The target was an Rrf2-like transcription regulator protein, and the binder was an antibody Fv.

Target sequence: MVRTLKDAIILSEIKETPKTSEQIAESMRISKPHVTKSLSAMKKSGLVRGRGTYIITSKGRTHFDNTLRKIDGRP

Starting antibody: VH: QVHLVQSGAEVKKPGASVKVSCKASGYSFTLYGMHWVRQAPGQRLEWMGWIWEALGLIRYSQKFQDRVTITRDTSASTAYMELSSLRSEDTAVYYCALNDVDTNSLSLDIWGQGTMVTVSS VL: DIVMTQSPDSLAVSLGERATINCKSSQNLFQDLFGRNSLAWYQQKPGQPPKLLFYWASTRASGVPDRFSGSGSGTDFTLTISSLQAEDVAVYYCHQTLWLPFTFGGGTKVEIK

Folding the sequences together gives this model.
């Protein structure tokens, strides 16, 4: 489950295009270890897949859309 | 540390439009949600809308939906709020503010200095 | 819209005494995404932008003195200044970020008695 705003942004980074943890960290201007730790946790939850290059899953897309709806302040 | 600098005070006539800018210093501010909040003299703060490019969100308070436009120029690290069809009750200080993703909340941690917009005939 | 109601509208407190500010929301502010109440407190002095004091009802923002505390959950929230100082004279606002539009309370003006 996505529990942080940064996790939601990490999912957004790979929603349309597979990316490496380096590419995500550079785009977000946060540490690569932070990104790698978040992606590892999301992979265990089935939200992303891949090795080196990460791809969002259909479960991940559903989770992102639900998270966005709640961040967007819609009941 | 992100710092927000807004454009200067404006005096407008009823029916005109105003466009307030908000320049962020620091890193990519598209990561944060940029909110616009106004405060008429002696009144409470009033949320107008936000833009959050990292999440693809642009939303307006229904009160302002048909008169407000929020945009961003990412290359200039600048956001804009344009309010059209101005009336005297639009006289207020207009703030830009960011929710800091490090707090993991939508609370407004970083505020611009405010821009006074006076609408008078 | 979620209505945010603060009480009292104004409050006069002697230096060193306790100031208590209440905020009620028309809806439960619990955000199940974060497991927190989406309620913030701000301090605003004349001619200045608001300053964040608390987020998630009770989480202290950086640089906020220990004499300030935030508490409450659901629909009822409290900001407390345990020992009022001269620099605490300001208007205090609660703010919800659960549902659009993200509404503020009417404010509580704190003055020295």
């Amino acid at each position: 489950m996505v529990r942080t705003l940064k996790d939601a942004i990490i999912l957004s980074e790979i929603k349309e295009t597979p990316k490496t943890s380096e590419q995500i960290a550079e785009s977000m201007r946060i540490s690569k270890p932070h990104v790698t730790k978040s992606l590892s946790a999301m992979k265990k939850s089935g939200l992303v897949r891949g090795r080196g290059t990460y791809i969002i899953t259909s479960k991940g897309r559903t989770h992102f859309d639900n998270t966005l709806r709640k961040i967007d302040g819609r009941p | 540390q992100v710092h927000l600098v807004q454009s200067g005070a404006e005096v407008k006539k009823p029916g005109a439009s105003v466009k307030v800018s908000c320049k962020a210093s620091g890193y990519s501010f598209t990561l944060y949600g940029m909110h616009w909040v106004r405060q008429a003299p002696g009144q409470r703060l009033e949320w107008m809308g936000w833009i959050w490019e990292a999440l693809g969100l642009i939303r307006y308070s229904q009160k302002f939906q048909d008169r407000v436009t929020i945009t961003r120029d990412t290359s200039a690290s600048t956001a804009y709020m344009e309010l059209s069809s101005l009336r005297s009750e639009d006289t207020a200080v207009y703030y830009c503010a960011l929710n800091d993703v490090d707090t993991n909340s939508l609370s407004l941690d970083i505020w611009g200095q405010g821009t006074m917009v006076t609408v008078s005939s | 819209d979620i209505v945010m109601t603060q009480s009292p509208d104004s409050l006069a407190v002697s230096l060193g005494e306790r100031a208590t500010i209440n905020c009620k929301s028309s809806q439960n502010l619990f955000q199940d995404l974060f497991g927190r109440n989406s309620l913030a407190w701000y301090q605003q002095k004349p001619g200045q932008p608001p300053k964040l004091l608390f987020y998630w009802a009770s989480t202290r923002a950086s640089g906020v003195p220990d004499r300030f505390s935030g508490s409450g959950s659901g629909t009822d929230f409290t900001l407390t200044i345990s020992s009022l100082q001269a620099e605490d004279v300001a208007v205090y606002y609660c703010h919800q970020t659960l549902w659009l539009p993200f509404t503020f309370g009417g404010g509580t003006k704190v003055e020295i008695k």

The site comprised the target's helical stretches Leu5–Ser12 and Phe64–Asp72, their adjoining loops, and a patch around Met28. Numbering is sequential along each chain. All structures and outcomes here were computed, with no experimental check.

## Variant 1

Our model estimated that heavy-chain Leu57→Ile with light-chain Gln31→His boosted binding. Isoleucine kept leucine's contacts with target Leu68 and Asp72. Histidine preserved the hydrogen bond to target Lys70's backbone and also packed against that residue, while heavy-chain Leu106 reached target Leu5. Fuller packing may explain the gain, and both swaps were carried forward.

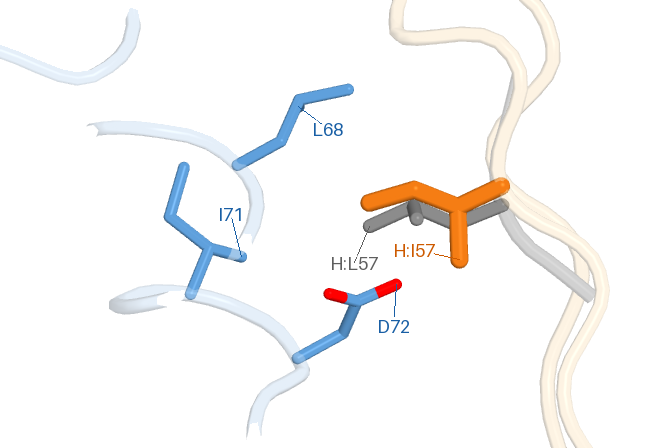
Heavy-chain Leu57→Ile beside target Leu68, Ile71 and Asp72, with the old side chain gray, the new orange and the target blue. The close-ups each come from a single predicted structure, whose polar contacts are dashed; the description keeps to bonds found in a majority of the models.

## Variant 2

Grafting heavy-chain Ser105→Phe and light-chain Leu98→Trp onto the running best greatly loosened its predicted grip. Both positions only grazed the target, before and after. Heavy-chain Leu55 lost target Phe64 and heavy-chain Leu106 lost target Leu5, suggesting that the added bulk disturbed neighbouring packing.

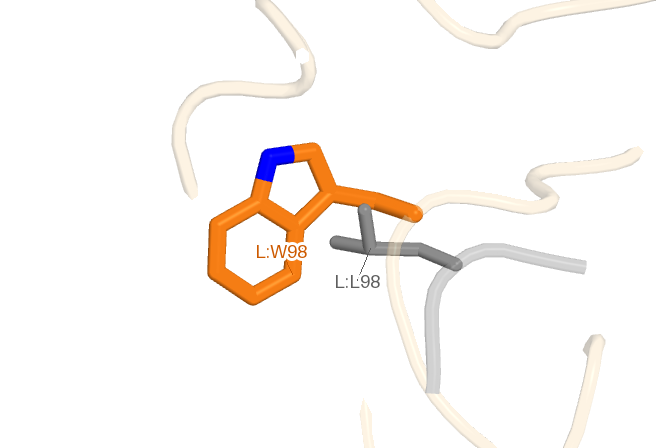
Light-chain Leu98→Trp, with no target residue near enough to draw.

## Variant 3

For this binder, heavy-chain Asn99→Gly with Asp102→Glu was predicted to hinder binding. Glutamate kept aspartate's charge but lost its salt bridge to target Lys6, so side-chain length may matter here. Glycine gave up a faint contact with target Leu5 and may have made the loop floppier.

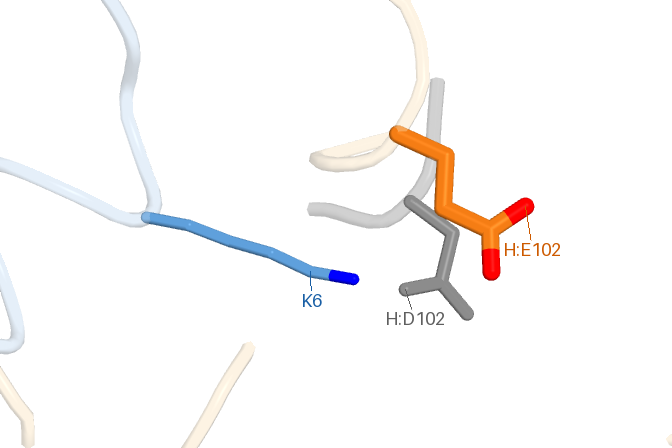
Heavy-chain Asp102→Glu beside target Lys6.

## Variant 4

Our model estimated that heavy-chain Ile57→Val with Asn104→Glu diminished binding. Valine kept the same partners. Asparagine had touched target Thr4 and hydrogen-bonded to the Leu5 backbone; glutamate bonded to the backbone from Thr4 to Lys6. However, heavy-chain Val101 and Leu106 both lost target Leu5, perhaps outweighing the new bonds.

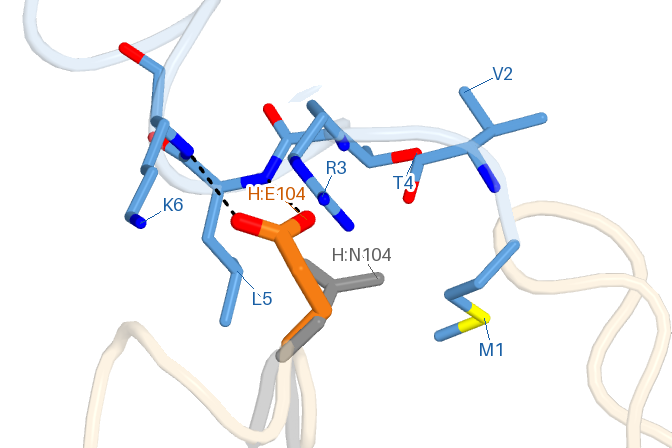
Heavy-chain Asn104→Glu beside target Met1 through Lys6.

## Variant 5

Adding heavy-chain Asn104→Trp and light-chain Trp99→Ile sharply weakened the modelled grip. The new tryptophan spread across target Val2–Leu5, Thr67 and Ile71, but asparagine's bond to the Leu5 backbone vanished, and heavy-chain Val101 and Leu106 again lost that residue. Isoleucine also gave up the old tryptophan's packing against target Pro75.

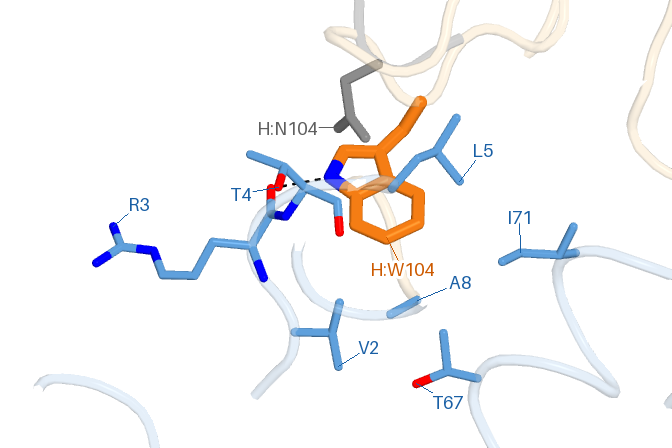
Heavy-chain Asn104→Trp near target Val2–Leu5, Thr67 and Ile71, with the old binder overlaid on the new pose.

## Variant 6

Light-chain Trp99→Arg with Leu100→Ser was predicted to help binding. Arginine only brushed target Pro75 and its neighbours. Serine replaced leucine's packing against target Asp72 with a hydrogen bond to its backbone, and heavy-chain Trp50 also bonded to Asp72. Polar partners plausibly suited this charged edge, and both swaps were kept.

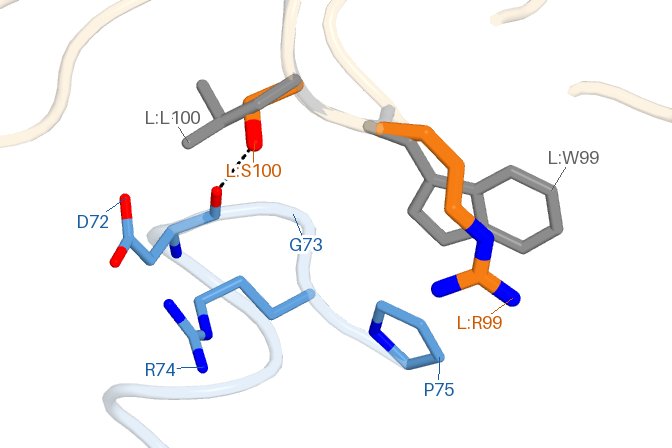
Light-chain Leu100→Ser and Trp99→Arg beside target Asp72, Gly73, Arg74 and Pro75.

## Variant 7

Our model estimated that heavy-chain Asp100→Thr with light-chain Asp32→Ser greatly diminished binding. Serine lost aspartate's salt bridge to target Lys70, and heavy-chain Trp50 let go of target Asp72. Neither residue at heavy-chain position 100 steadily touched the target, so any effect there was presumably indirect.

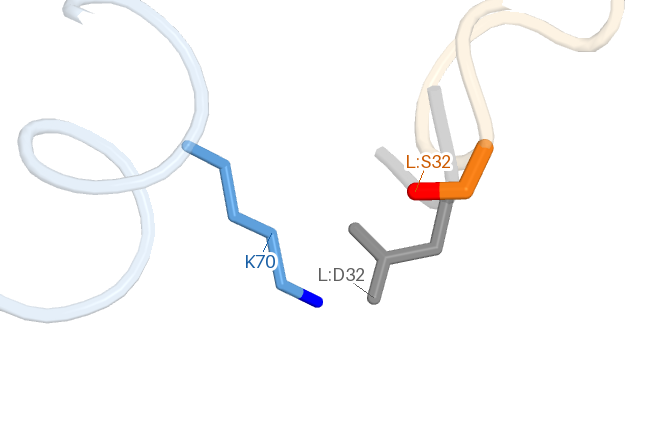
Light-chain Asp32→Ser beside target Lys70.

## Variant 8

Grafting on heavy-chain Arg59→Asp and Asn104→Phe with light-chain Leu33→Val loosened the predicted grip considerably. Arginine's salt bridge to target Asp72 disappeared, its replacement now sharing that residue's charge. Phenylalanine packed broadly but could not supply asparagine's hydrogen bond. The shorter valine kept target Lys70 while losing Thr67 and Ile71.

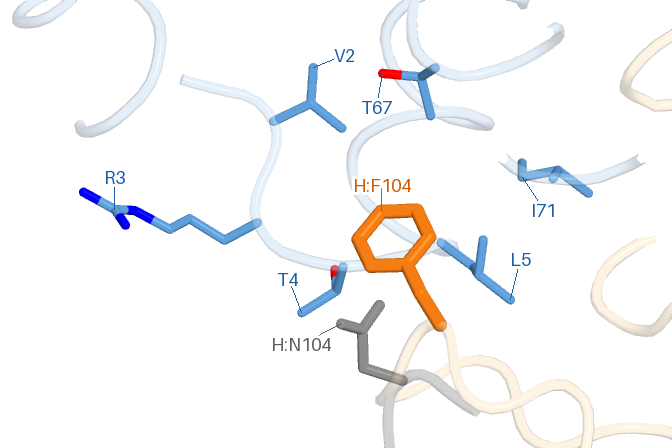
Heavy-chain Asn104→Phe near target Val2–Leu5, Thr67 and Ile71, with the old binder overlaid on the new pose.

## Variant 9

Heavy-chain Tyr27→Asn, Ser28→Trp and Asn104→Tyr together were predicted to hinder binding badly. Positions 27 and 28 still only skimmed target Arg29. The new tyrosine bonded to target Thr4's backbone instead of Leu5's, while heavy-chain Leu106 and light-chain Leu33 lost packing. Larger residues at position 104 seemed to crowd out their neighbours.

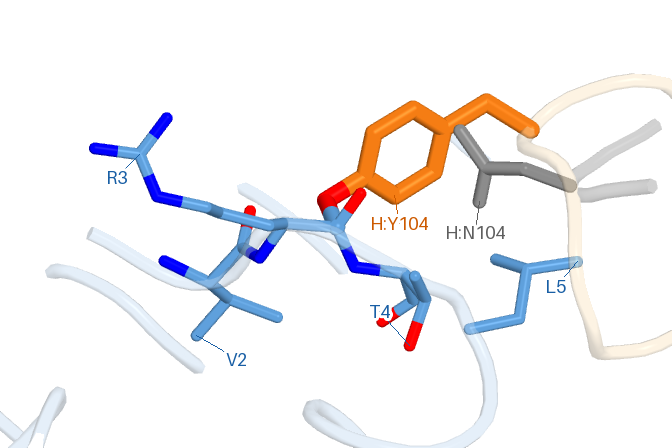
Heavy-chain Asn104→Tyr near target Val2–Leu5, with the old binder overlaid on the new pose.

## Variant 10

Our model estimated that heavy-chain Ser28→Arg with light-chain Asp32→Ser left binding about the same. Arginine reached further than the old serine, hydrogen-bonding to target Ser27 and packing against Arg29, while the salt bridge to target Lys70 was lost. These changes may have cancelled, or both mattered little. Neither was adopted here.

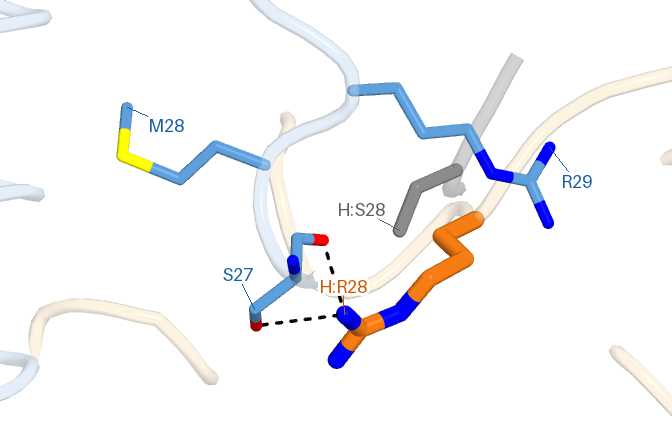
Heavy-chain Ser28→Arg beside target Ser27, Met28 and Arg29.

## Variant 11

Adding heavy-chain Asn99→Ile and light-chain Leu98→Glu left the modelled grip essentially unchanged. Both positions stayed marginal to the interface. Nearby light-chain residues gained packing against target Gly73 and Pro75, but light-chain Ser100 lost its bond to the target Asp72 backbone. The running best stood.

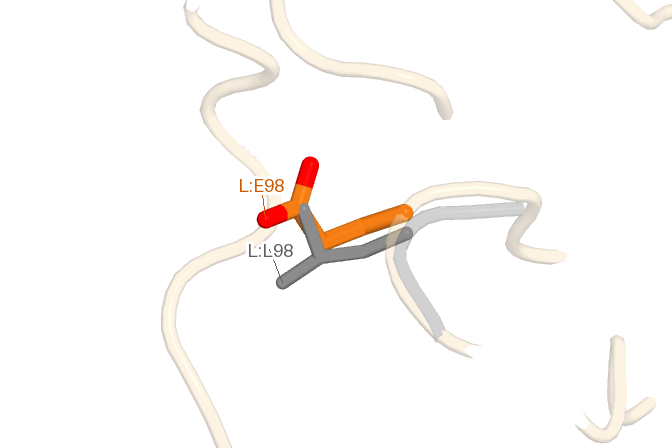
Light-chain Leu98→Glu, with no target residue within drawing range.

## Variant 12

For this binder, heavy-chain Tyr27→Asp with Leu106→Tyr was predicted to hinder binding severely. Aspartate turned a faint contact with target Arg29 into a salt bridge. The new tyrosine retained target Leu5 and Ile71 and bonded to the latter's backbone. Although heavy-chain Trp50 lost packing against target Asp72, the contacts did not explain so large a drop.

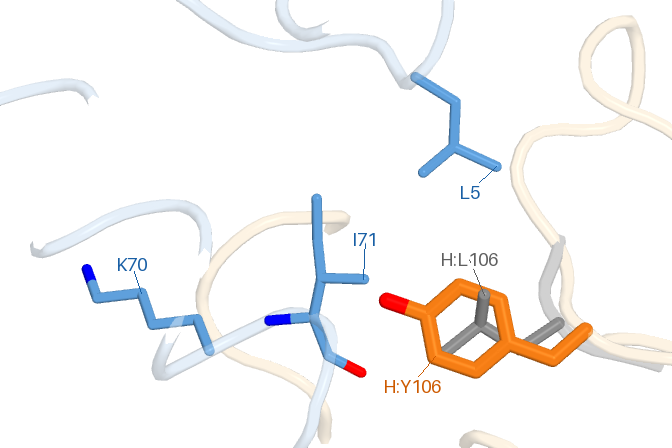
Heavy-chain Leu106→Tyr beside target Leu5, Lys70 and Ile71.

## Variant 13

Our model estimated that heavy-chain Gly26→Asp with Leu55→His greatly diminished binding. Aspartate added a salt bridge to target Arg29 where glycine had no steady contact. Leucine had nestled among target Ala8, Ile9, Phe64, Leu68 and Ile71, and histidine lost Phe64 and Ile71. A polar ring probably suited this hydrophobic patch poorly.

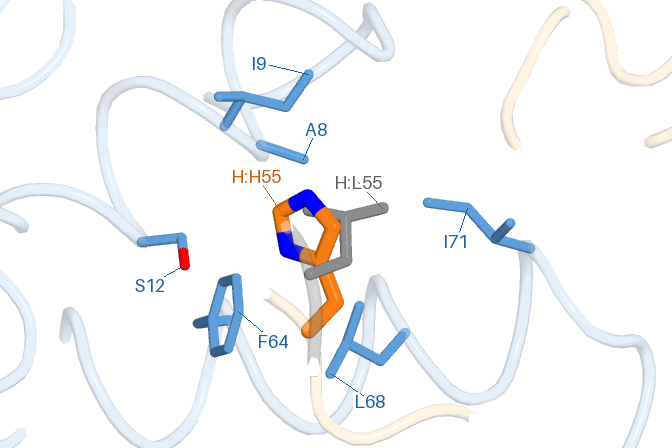
Heavy-chain Leu55→His among target Ala8, Ile9, Ser12, Phe64, Leu68 and Ile71.

## Variant 14

Grafting on heavy-chain Ser105→Gly and light-chain Leu33→Ile loosened the predicted grip. Isoleucine kept target Thr67 and Lys70 but missed Ile71, as valine had, hinting that branching near the backbone fitted less well. Glycine lost serine's faint contact with target Leu5, and neighbouring heavy-chain Asn104 stopped packing against target Thr4.

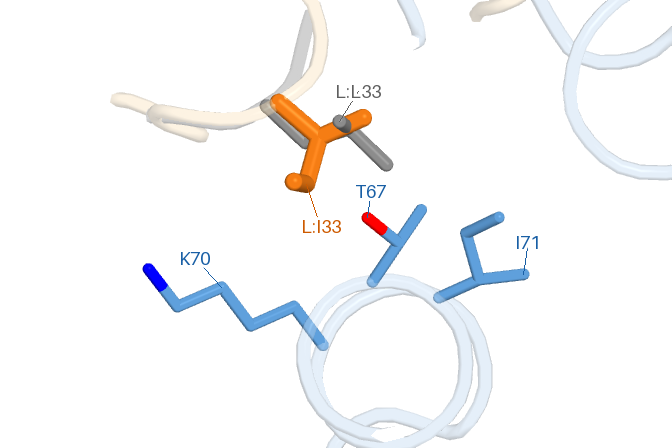
Light-chain Leu33→Ile beside target Thr67, Lys70 and Ile71.

## Variant 15

Heavy-chain Leu31→Asp with light-chain Asp32→Ser and Leu98→Tyr was predicted to hinder binding. Heavy-chain Leu31 had packed against target Ile9 and Met28, hydrophobic residues that the charged replacement only grazed. The salt bridge to target Lys70 went too, and tyrosine added no firm contact.

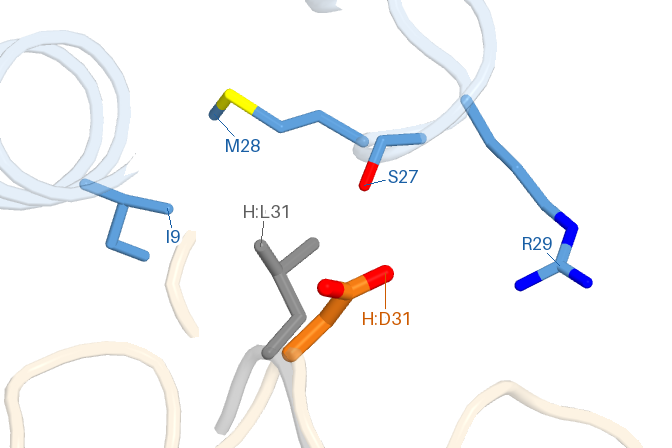
Heavy-chain Leu31→Asp near target Ile9, Ser27, Met28 and Arg29.

## Variant 16

Our model estimated that heavy-chain Ile58→Leu with light-chain Asp32→Ser and Leu98→Glu boosted binding. None of the new residues touched the target firmly, and the salt bridge to target Lys70 was lost, so it was apparently dispensable. The benefit may have been indirect: light-chain Leu33, Arg99 and Phe102 gained packing against target Arg3, Pro75 and Gly73, respectively. All three swaps were carried forward.

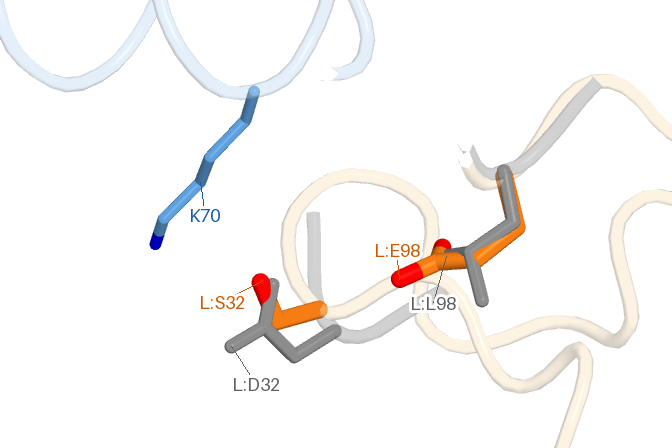
Light-chain Asp32→Ser and Leu98→Glu, shown with target Lys70.

## Variant 17

Adding heavy-chain Leu31→Val and Leu106→Asp with light-chain Arg99→Tyr weakened the modelled grip. Valine fell short of packing against target Met28, and tyrosine lost target Pro75. Aspartate abandoned target Leu5 and Ile71, as might be expected of a charge facing hydrophobic side chains.

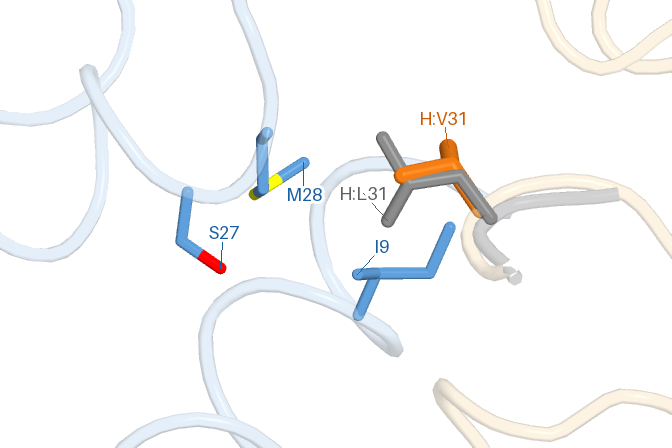
Heavy-chain Leu31→Val near target Ile9, Ser27 and Met28.

## The resulting design

Variant 16 was the overall best, predicted to bind far better than the start, with a confidently modelled interface. Its new residues were heavy-chain Ile57 and Leu58 and light-chain His31, Ser32, Glu98, Arg99 and Ser100.

Final antibody: VH: QVHLVQSGAEVKKPGASVKVSCKASGYSFTLYGMHWVRQAPGQRLEWMGWIWEALGILRYSQKFQDRVTITRDTSASTAYMELSSLRSEDTAVYYCALNDVDTNSLSLDIWGQGTMVTVSS VL: DIVMTQSPDSLAVSLGERATINCKSSQNLFHSLFGRNSLAWYQQKPGQPPKLLFYWASTRASGVPDRFSGSGSGTDFTLTISSLQAEDVAVYYCHQTERSPFTFGGGTKVEIK

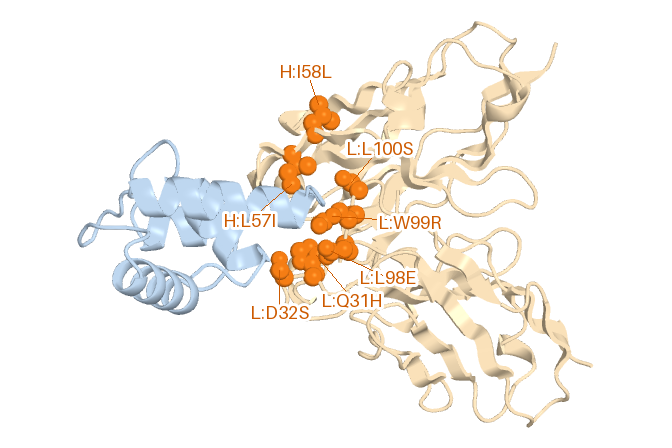
The final complex, with the target pale blue, the binder pale orange and the side chains changed from the start as orange spheres.

## What the predictions favored

Swaps were always tested together, so individual preferences remain inferences. The predictions favored close hydrophobic packing: heavy-chain Leu55 in the patch around target Ile9, Phe64 and Leu68; heavy-chain Val101 and Leu106 against target Leu5; heavy-chain Leu31 against target Met28; and heavy-chain Trp50 and Trp52 with light-chain Leu33 around target Ile71.

Around that core they favored well-placed polar groups: heavy-chain Asp102 for target Lys6, heavy-chain Arg59 for target Asp72, compact heavy-chain Asn104 for the target Leu5 backbone, and light-chain His31 and Ser100 for the target backbone at Lys70 and Asp72–Gly73.

They disfavored larger residues at heavy-chain position 104, glycines at heavy-chain 99 or 105, and polar or shorter replacements for the core leucines. Extra salt bridges to target Arg29 rescued neither variant that made them, and every variant that pulled heavy-chain Leu106 off target Leu5 was predicted to bind worse.